Interviewer: A phenylalanine on a helix sits amid the binding site of our target, an AlpA family transcriptional regulator from Pseudomonadota. The binder is an antibody Fv, numbered sequentially along each chain.

Target: MSTQTENIALLDDQFIDMKFITALTGLTDKWFYKLIQNGEFPKPIKFGRMSRWLKSEVVQWLQARIDESRGA

Starting design: VH: QVQLVQSGAEVKKPGASVKVSCKASGYNITKYFTNWMRQAPGQGLEWMGWILGEFRLSKYADKFQGRVTFTLDTSISTAYMELSRLRSDDTAVYYCARVTLGEGDFIAYWGQGTLVTVSS VL: DVVMTQSPLSLPVTLGQPASISCRSSQSLLTYEGFNDLHWYLQKPGQSPQLLIYKASNRYSGVPDRFSGSGSGTDFTLKISRVEAEDVGVYYCMQDFQAPYTFGQGTKLEIK

In silico complex, binder last:
Amino acid sequence: MSTQTENIALLDDQFIDMKFITALTGLTDKWFYKLIQNGEFPKPIKFGRMSRWLKSEVVQWLQARIDESRGA
Amino acid sequence: QVQLVQSGAEVKKPGASVKVSCKASGYNITKYFTNWMRQAPGQGLEWMGWILGEFRLSKYADKFQGRVTFTLDTSISTAYMELSRLRSDDTAVYYCARVTLGEGDFIAYWGQGTLVTVSS
Amino acid sequence: DVVMTQSPLSLPVTLGQPASISCRSSQSLLTYEGFNDLHWYLQKPGQSPQLLIYKASNRYSGVPDRFSGSGSGTDFTLKISRVEAEDVGVYYCMQDFQAPYTFGQGTKLEIK
């Protein structure tokens, strides 16, 4: 991945929390933390005790699950 | 700086519909959950659901499923709640609310409320 | 649905004295991350609700330090160390742990 392109995308990106992710997907925090433990979901970025994800990472993960389920 | 300004009070007859507007300023309305609540006279608060515009998703409390629709008009930074087939027990103050900025996604910013009276 | 039960429902308090409001949920609100999805709001007469405490124990911006929240799991408490006249109104606990999001019945705080 280009470092310059990713730096610009990061500046346009959004930090979201697990509450956002569970509301968006309808899945549970326990389920996502199981996936994180197994290396199957992006690890959080830590701000003290707070966990955040880049929205783009979560969207990419969701798209990959859709593609995999539909044979794309 | 975040502000939600709602449309004025409405009086409706049973069986009609009502559409309450919620104009947002100080932020991009599509990037945050907009929640809707109501409060019947002398009663507590009741959550109706949310809309997340960027993903074109809505969640409705089961009690309102089939009667309520949330929409956005991003060109004027305005959320709408439409409730159909009104009954007298739909008389309430309706609130829009947005989740926090930067502290997590929980309800923090409330509109001033819109009284909807349903009477025959 | 998660049932939120507040106690007391009416709370007359002498100015300058402490006040305490209890909130109990029908199931645990403790997330896997170790936060409680329990929030406290004050609705002053004629106003919209305003956020006081988020995630059980965190004061929202601009909230006086005489307000504090505590508890975990199913039992939560809001405390006001010294009640002032501006604290009059109805206090609600609310959970957003799972939909439908639900509120307690409210606790009306009055100066006696």

What surrounds that phenylalanine?

Designer: Target Phe20 meets VH Phe33, Leu52, Phe55 and Asp105. Every structure and effect here comes from computational prediction, not measurement.

Interviewer: VH Leu57, in CDR-H2, rests against target Leu24. Before I order Leu57 to Lys, is it predicted to hurt binding?

Designer: No, it helps, and becomes the running best. Lysine keeps the contact and adds a hydrogen bond to target Leu24's backbone, the likely benefit.

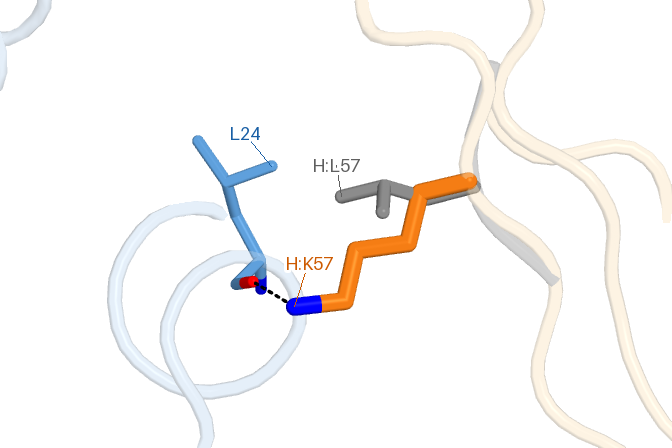
VH Leu57 to Lys beside target Leu24, with the old side chain gray, the new orange and the target blue. Throughout, dashed lines are the polar contacts of just the one model drawn; only those that persist from model to model count as bonds in the text.

Interviewer: VH Gly102, in CDR-H3, hydrogen-bonds through its backbone to target Arg52. Does Gly102 to Ser retain less predicted affinity than the running best?

Designer: No, about the same, so glycine stays. The bond persists, presumably because it needs no side chain.

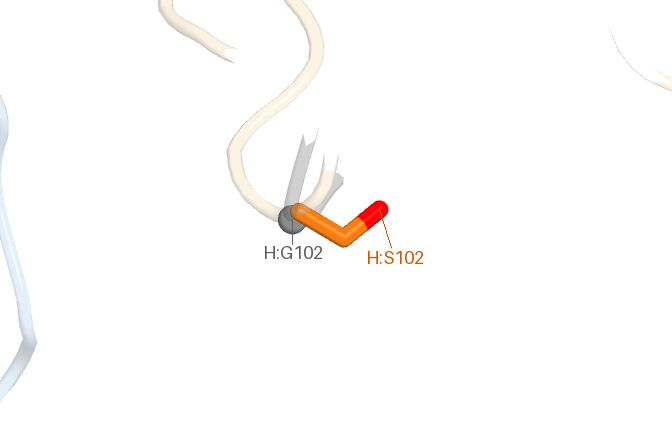
VH Gly102 to Ser, with no target residue close enough to draw.

Interviewer: VL Glu33, in CDR-L1, touches and hydrogen-bonds to target Tyr33. Is modelled binding preserved, improved or reduced following Glu33 to Ile?

Designer: Sharply reduced. Isoleucine still touches the tyrosine but cannot supply the hydrogen bond, which probably matters here.

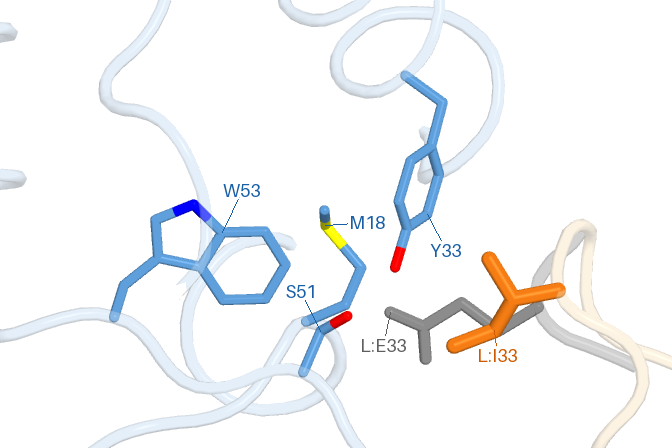
VL Glu33 to Ile among target Met18, Tyr33, Ser51 and Trp53.

Interviewer: One candidate pairs VL Glu33 to Asp with VH Gly53 to Pro, at a CDR-H2 position lacking steady target contact. Is it a better predicted binder?

Designer: No, it's much the same, and neither is kept. Aspartate preserves both interactions with target Tyr33, suggesting a shorter acid suffices. Proline makes no lasting contact.

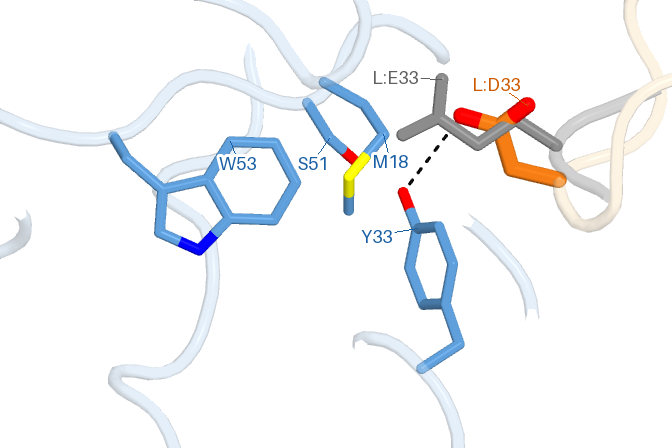
VL Glu33 to Asp among target Met18, Tyr33, Ser51 and Trp53.

Interviewer: VH Glu103 only grazes target Arg52, the partner of VH Gly102's backbone. Is predicted binding worse after Gly102 to Ser plus Glu103 to Leu?

Designer: No, better, and both join the running best. Their contacts hardly change, but VH Leu101 gains contact with target Phe20. Since serine alone was neutral, leucine seems to matter, perhaps settling the loop with serine's help.

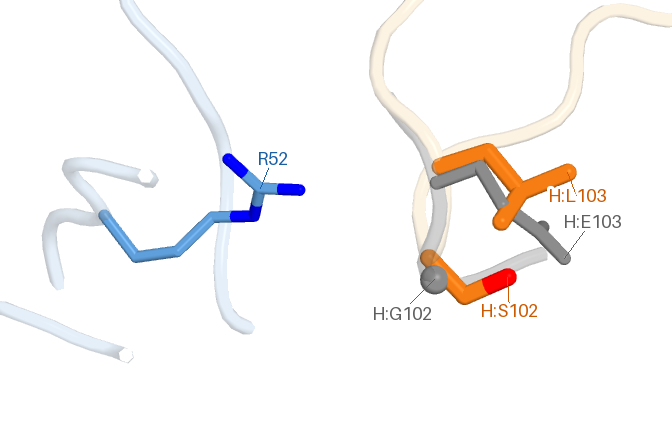
VH Gly102 to Ser and Glu103 to Leu near target Arg52.

Interviewer: VH Asp105, in CDR-H3, lies against target Lys19 and Phe20, hydrogen-bonding to the latter's backbone. Its own backbone bonds to target Asp17, bringing two acids close. Would you expect Asp105 to Arg to hurt binding?

Designer: Yes, predicted binding suffers badly. Arginine removes the like-charge pairing and reaches target Ala23, but the bond to Phe20 goes, and target Lys19 loses contacts with VL Asp96 and Tyr101. A long cation probably disturbs that lysine.

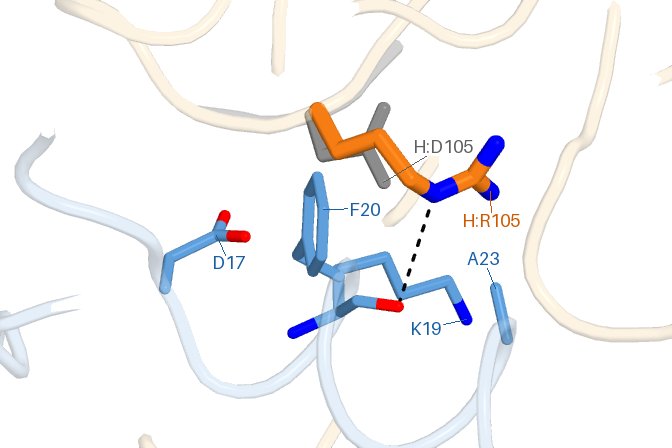
VH Asp105 to Arg with target Asp17, Lys19, Phe20 and Ala23.

Interviewer: VH Phe33, in CDR-H1, nestles against target Phe20, Ala23 and Leu24. Does Phe33 to Tyr retain less computed affinity?

Designer: Yes, far less. The complex cannot be placed reliably, so its contacts are unknown. The hydroxyl may suit this nonpolar patch poorly.

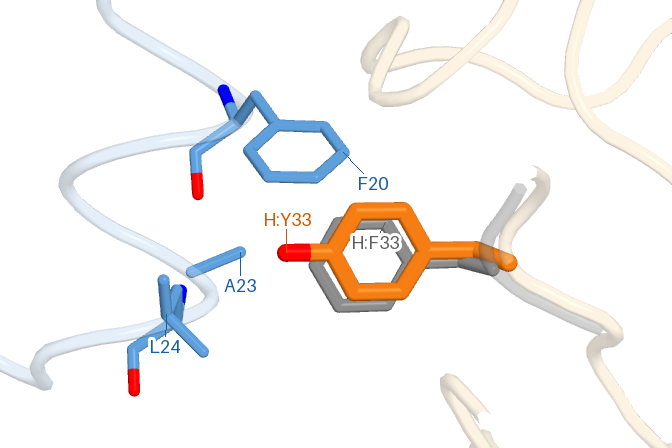
VH Phe33 to Tyr, laid onto the earlier design's pose, with target Phe20, Ala23 and Leu24.

Interviewer: VH Leu101, in CDR-H3, contacts target Gln14 and Phe20. Does Leu101 to Tyr preserve, improve or reduce predicted binding?

Designer: It reduces it. Tyrosine touches target Gln14 and Phe15 and bonds to Phe15's backbone, but leaves Phe20. That nonpolar contact seems the more valuable.

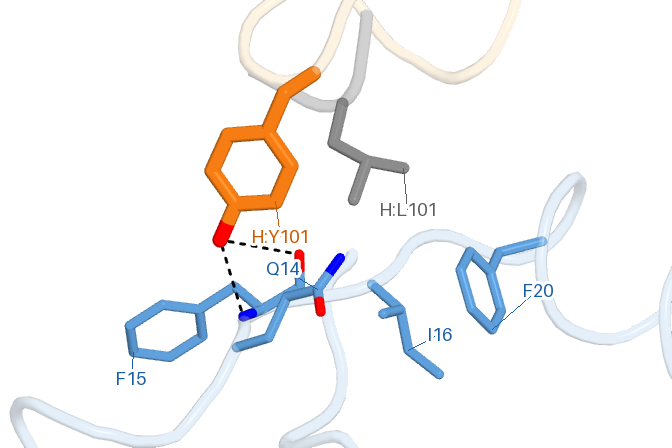
VH Leu101 to Tyr with target Gln14, Phe15, Ile16 and Phe20.

Interviewer: Back to VH Asp105, beside target Asp17, Lys19 and Phe20. Does Asp105 to Thr make a better predicted binder?

Designer: Yes, and it enters the running best. Threonine keeps the packing and the backbone bond to target Asp17, and adds another hydrogen bond to it. A small neutral donor likely relieves repulsion without crowding target Lys19.

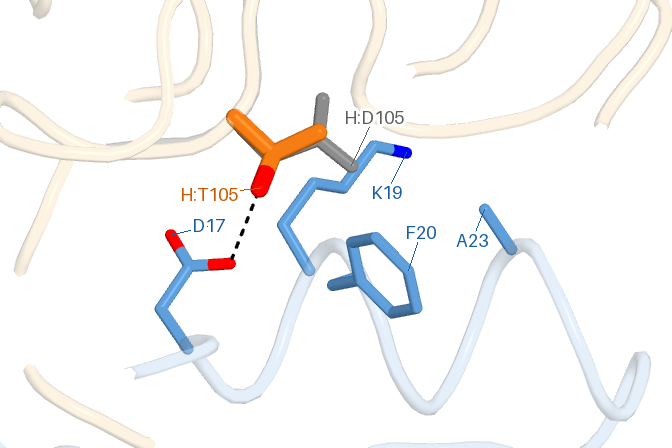
VH Asp105 to Thr with target Asp17, Lys19, Phe20 and Ala23.

Interviewer: VH Phe33 now contacts target Phe20 and Ala23, while VL Tyr101, in CDR-L3, brushes target Lys19 and Ala23. Is modelled binding worse after VH Phe33 to Trp plus VL Tyr101 to Gly?

Designer: Yes, much worse. Tryptophan also reaches target Leu24, glycine makes no steady contact, and VH Trp50 loses target Ala23. Crowding or lost support from the tyrosine could be responsible; this candidate cannot separate them.

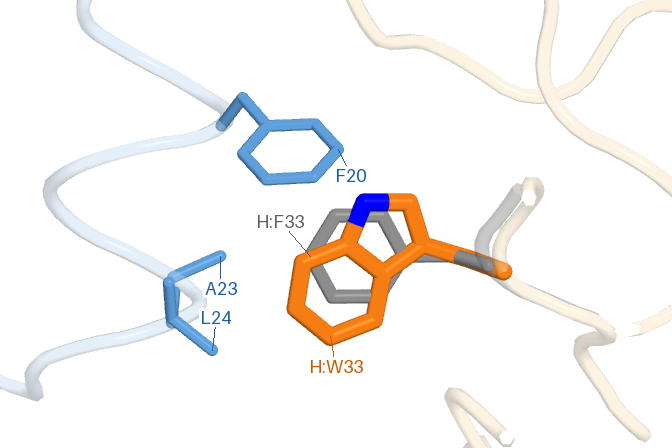
VH Phe33 to Trp with target Phe20, Ala23 and Leu24.

Interviewer: VH Leu101 leans on target Gln14 and Phe20, and VH Gly104 skims target Asp17 and Arg52. Before I order Leu101 to Gly with Gly104 to Ala, are they predicted to hurt?

Designer: Yes, severely. Glycine gives up the leucine's contacts, alanine adds none, and VH Thr105 loses target Phe20. Uncovering that ring is a plausible cause, though either mutation could contribute.

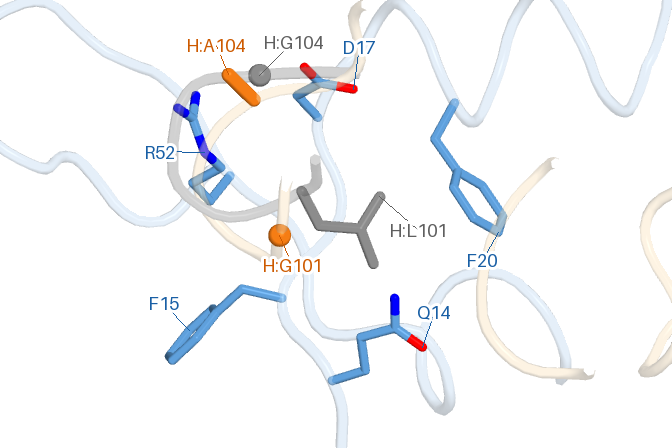
VH Leu101 to Gly and Gly104 to Ala with target Gln14, Phe15, Asp17, Phe20 and Arg52.

Interviewer: VH Ile107, in CDR-H3, has no consistent target contact. Does Ile107 to Leu retain less predicted affinity?

Designer: No, roughly the same, so isoleucine stays. Leucine also sits off the interface, which is probably why.

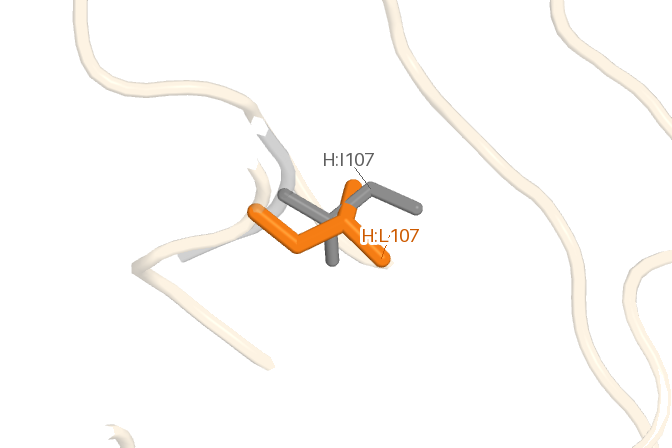
VH Ile107 to Leu, with no target residue near enough to show.

Interviewer: Returning to VH Phe33, against target Phe20 and Ala23, is computed binding preserved, improved or reduced following Phe33 to His?

Designer: Reduced. Histidine holds target Phe20 but loses Ala23. A smaller, more polar ring probably covers this patch less well.

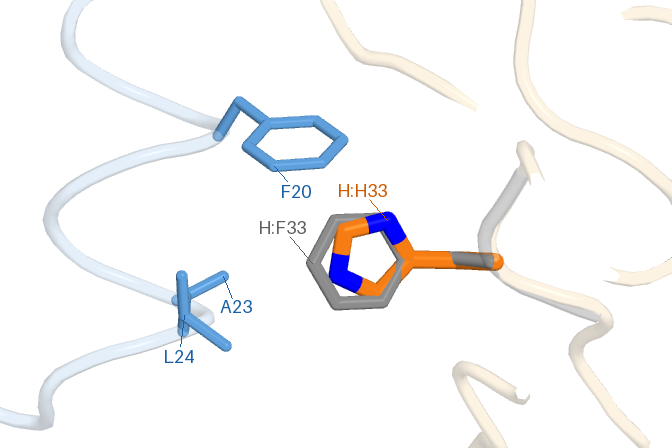
VH Phe33 to His with target Phe20, Ala23 and Leu24.

Interviewer: VL Gly34, in CDR-L1, bonds through its backbone to target Arg49. Does Gly34 to Ala make a better predicted binder?

Designer: No, it's essentially no different, and isn't kept. The bond survives, and the methyl apparently adds little.

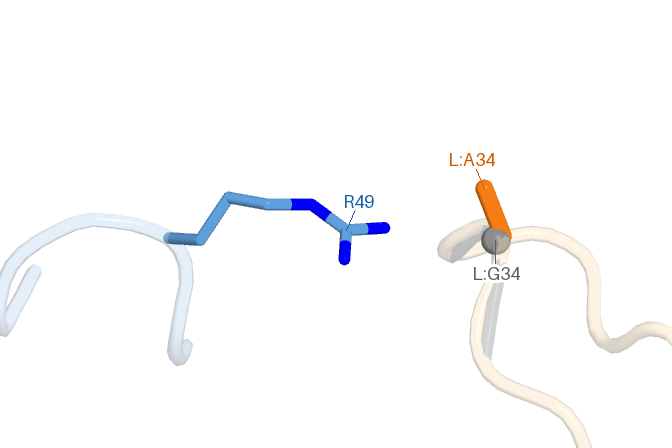
VL Gly34 to Ala beside target Arg49.

Interviewer: VH Gly104 scarcely meets target Asp17 and Arg52. Is Gly104 to Trp expected to bind worse than the running best?

Designer: Yes, worse. Tryptophan reaches target Met50, but the backbone bond to target Arg52 moves from VH Ser102 to Leu103, and VH Thr105 loses target Phe20. The bulk seems to displace the loop.

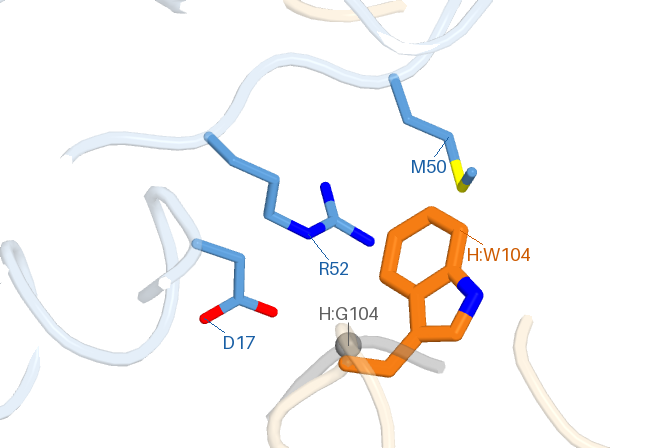
VH Gly104 to Trp with target Asp17, Met50 and Arg52.

Interviewer: Which design is best overall?

Designer: The one carrying VH Leu57 to Lys, Gly102 to Ser, Glu103 to Leu and Asp105 to Thr. It is predicted to bind far better than the start, with a confidently modelled interface.

Final design: VH: QVQLVQSGAEVKKPGASVKVSCKASGYNITKYFTNWMRQAPGQGLEWMGWILGEFRKSKYADKFQGRVTFTLDTSISTAYMELSRLRSDDTAVYYCARVTLSLGTFIAYWGQGTLVTVSS VL: DVVMTQSPLSLPVTLGQPASISCRSSQSLLTYEGFNDLHWYLQKPGQSPQLLIYKASNRYSGVPDRFSGSGSGTDFTLKISRVEAEDVGVYYCMQDFQAPYTFGQGTKLEIK

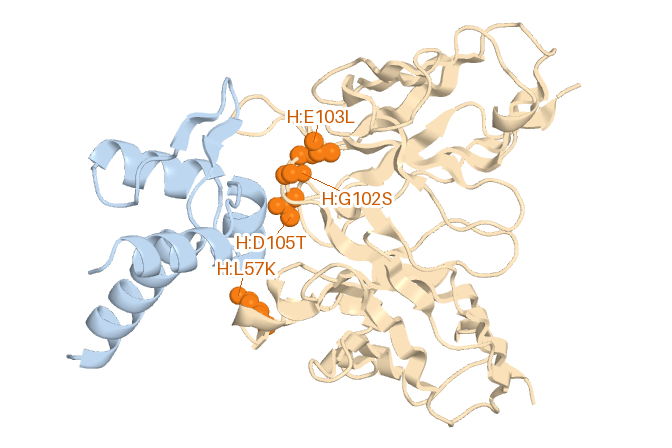
The final complex, target pale blue and binder pale orange, with side chains that differ from the start as orange spheres.

Interviewer: So what does this target want from a binder?

Designer: The predictions favor nonpolar cover around target Phe20, with phenylalanine at VH 33 and leucine at VH 101. VH Trp50, Leu52 and Phe55 complete that patch, while VH Glu54 meets target Lys55 and VL Asp96 meets target Lys19, though no candidate tests those five.

Around this core they favor hydrogen bonds: lysine at VH 57 for target Leu24's backbone, small neutral threonine at VH 105 for target Asp17, and an acid at VL 33 for target Tyr33. Near target Arg52, they prefer VH Ser102 and Leu103 together, followed by glycine.

They argue against swapping the ring at VH 33, moving VH 101 off target Phe20, adding bulk at VH 104, placing arginine beside target Lys19, or making VL 33 nonpolar. A new contact seems a poor trade when it costs the cover on target Phe20.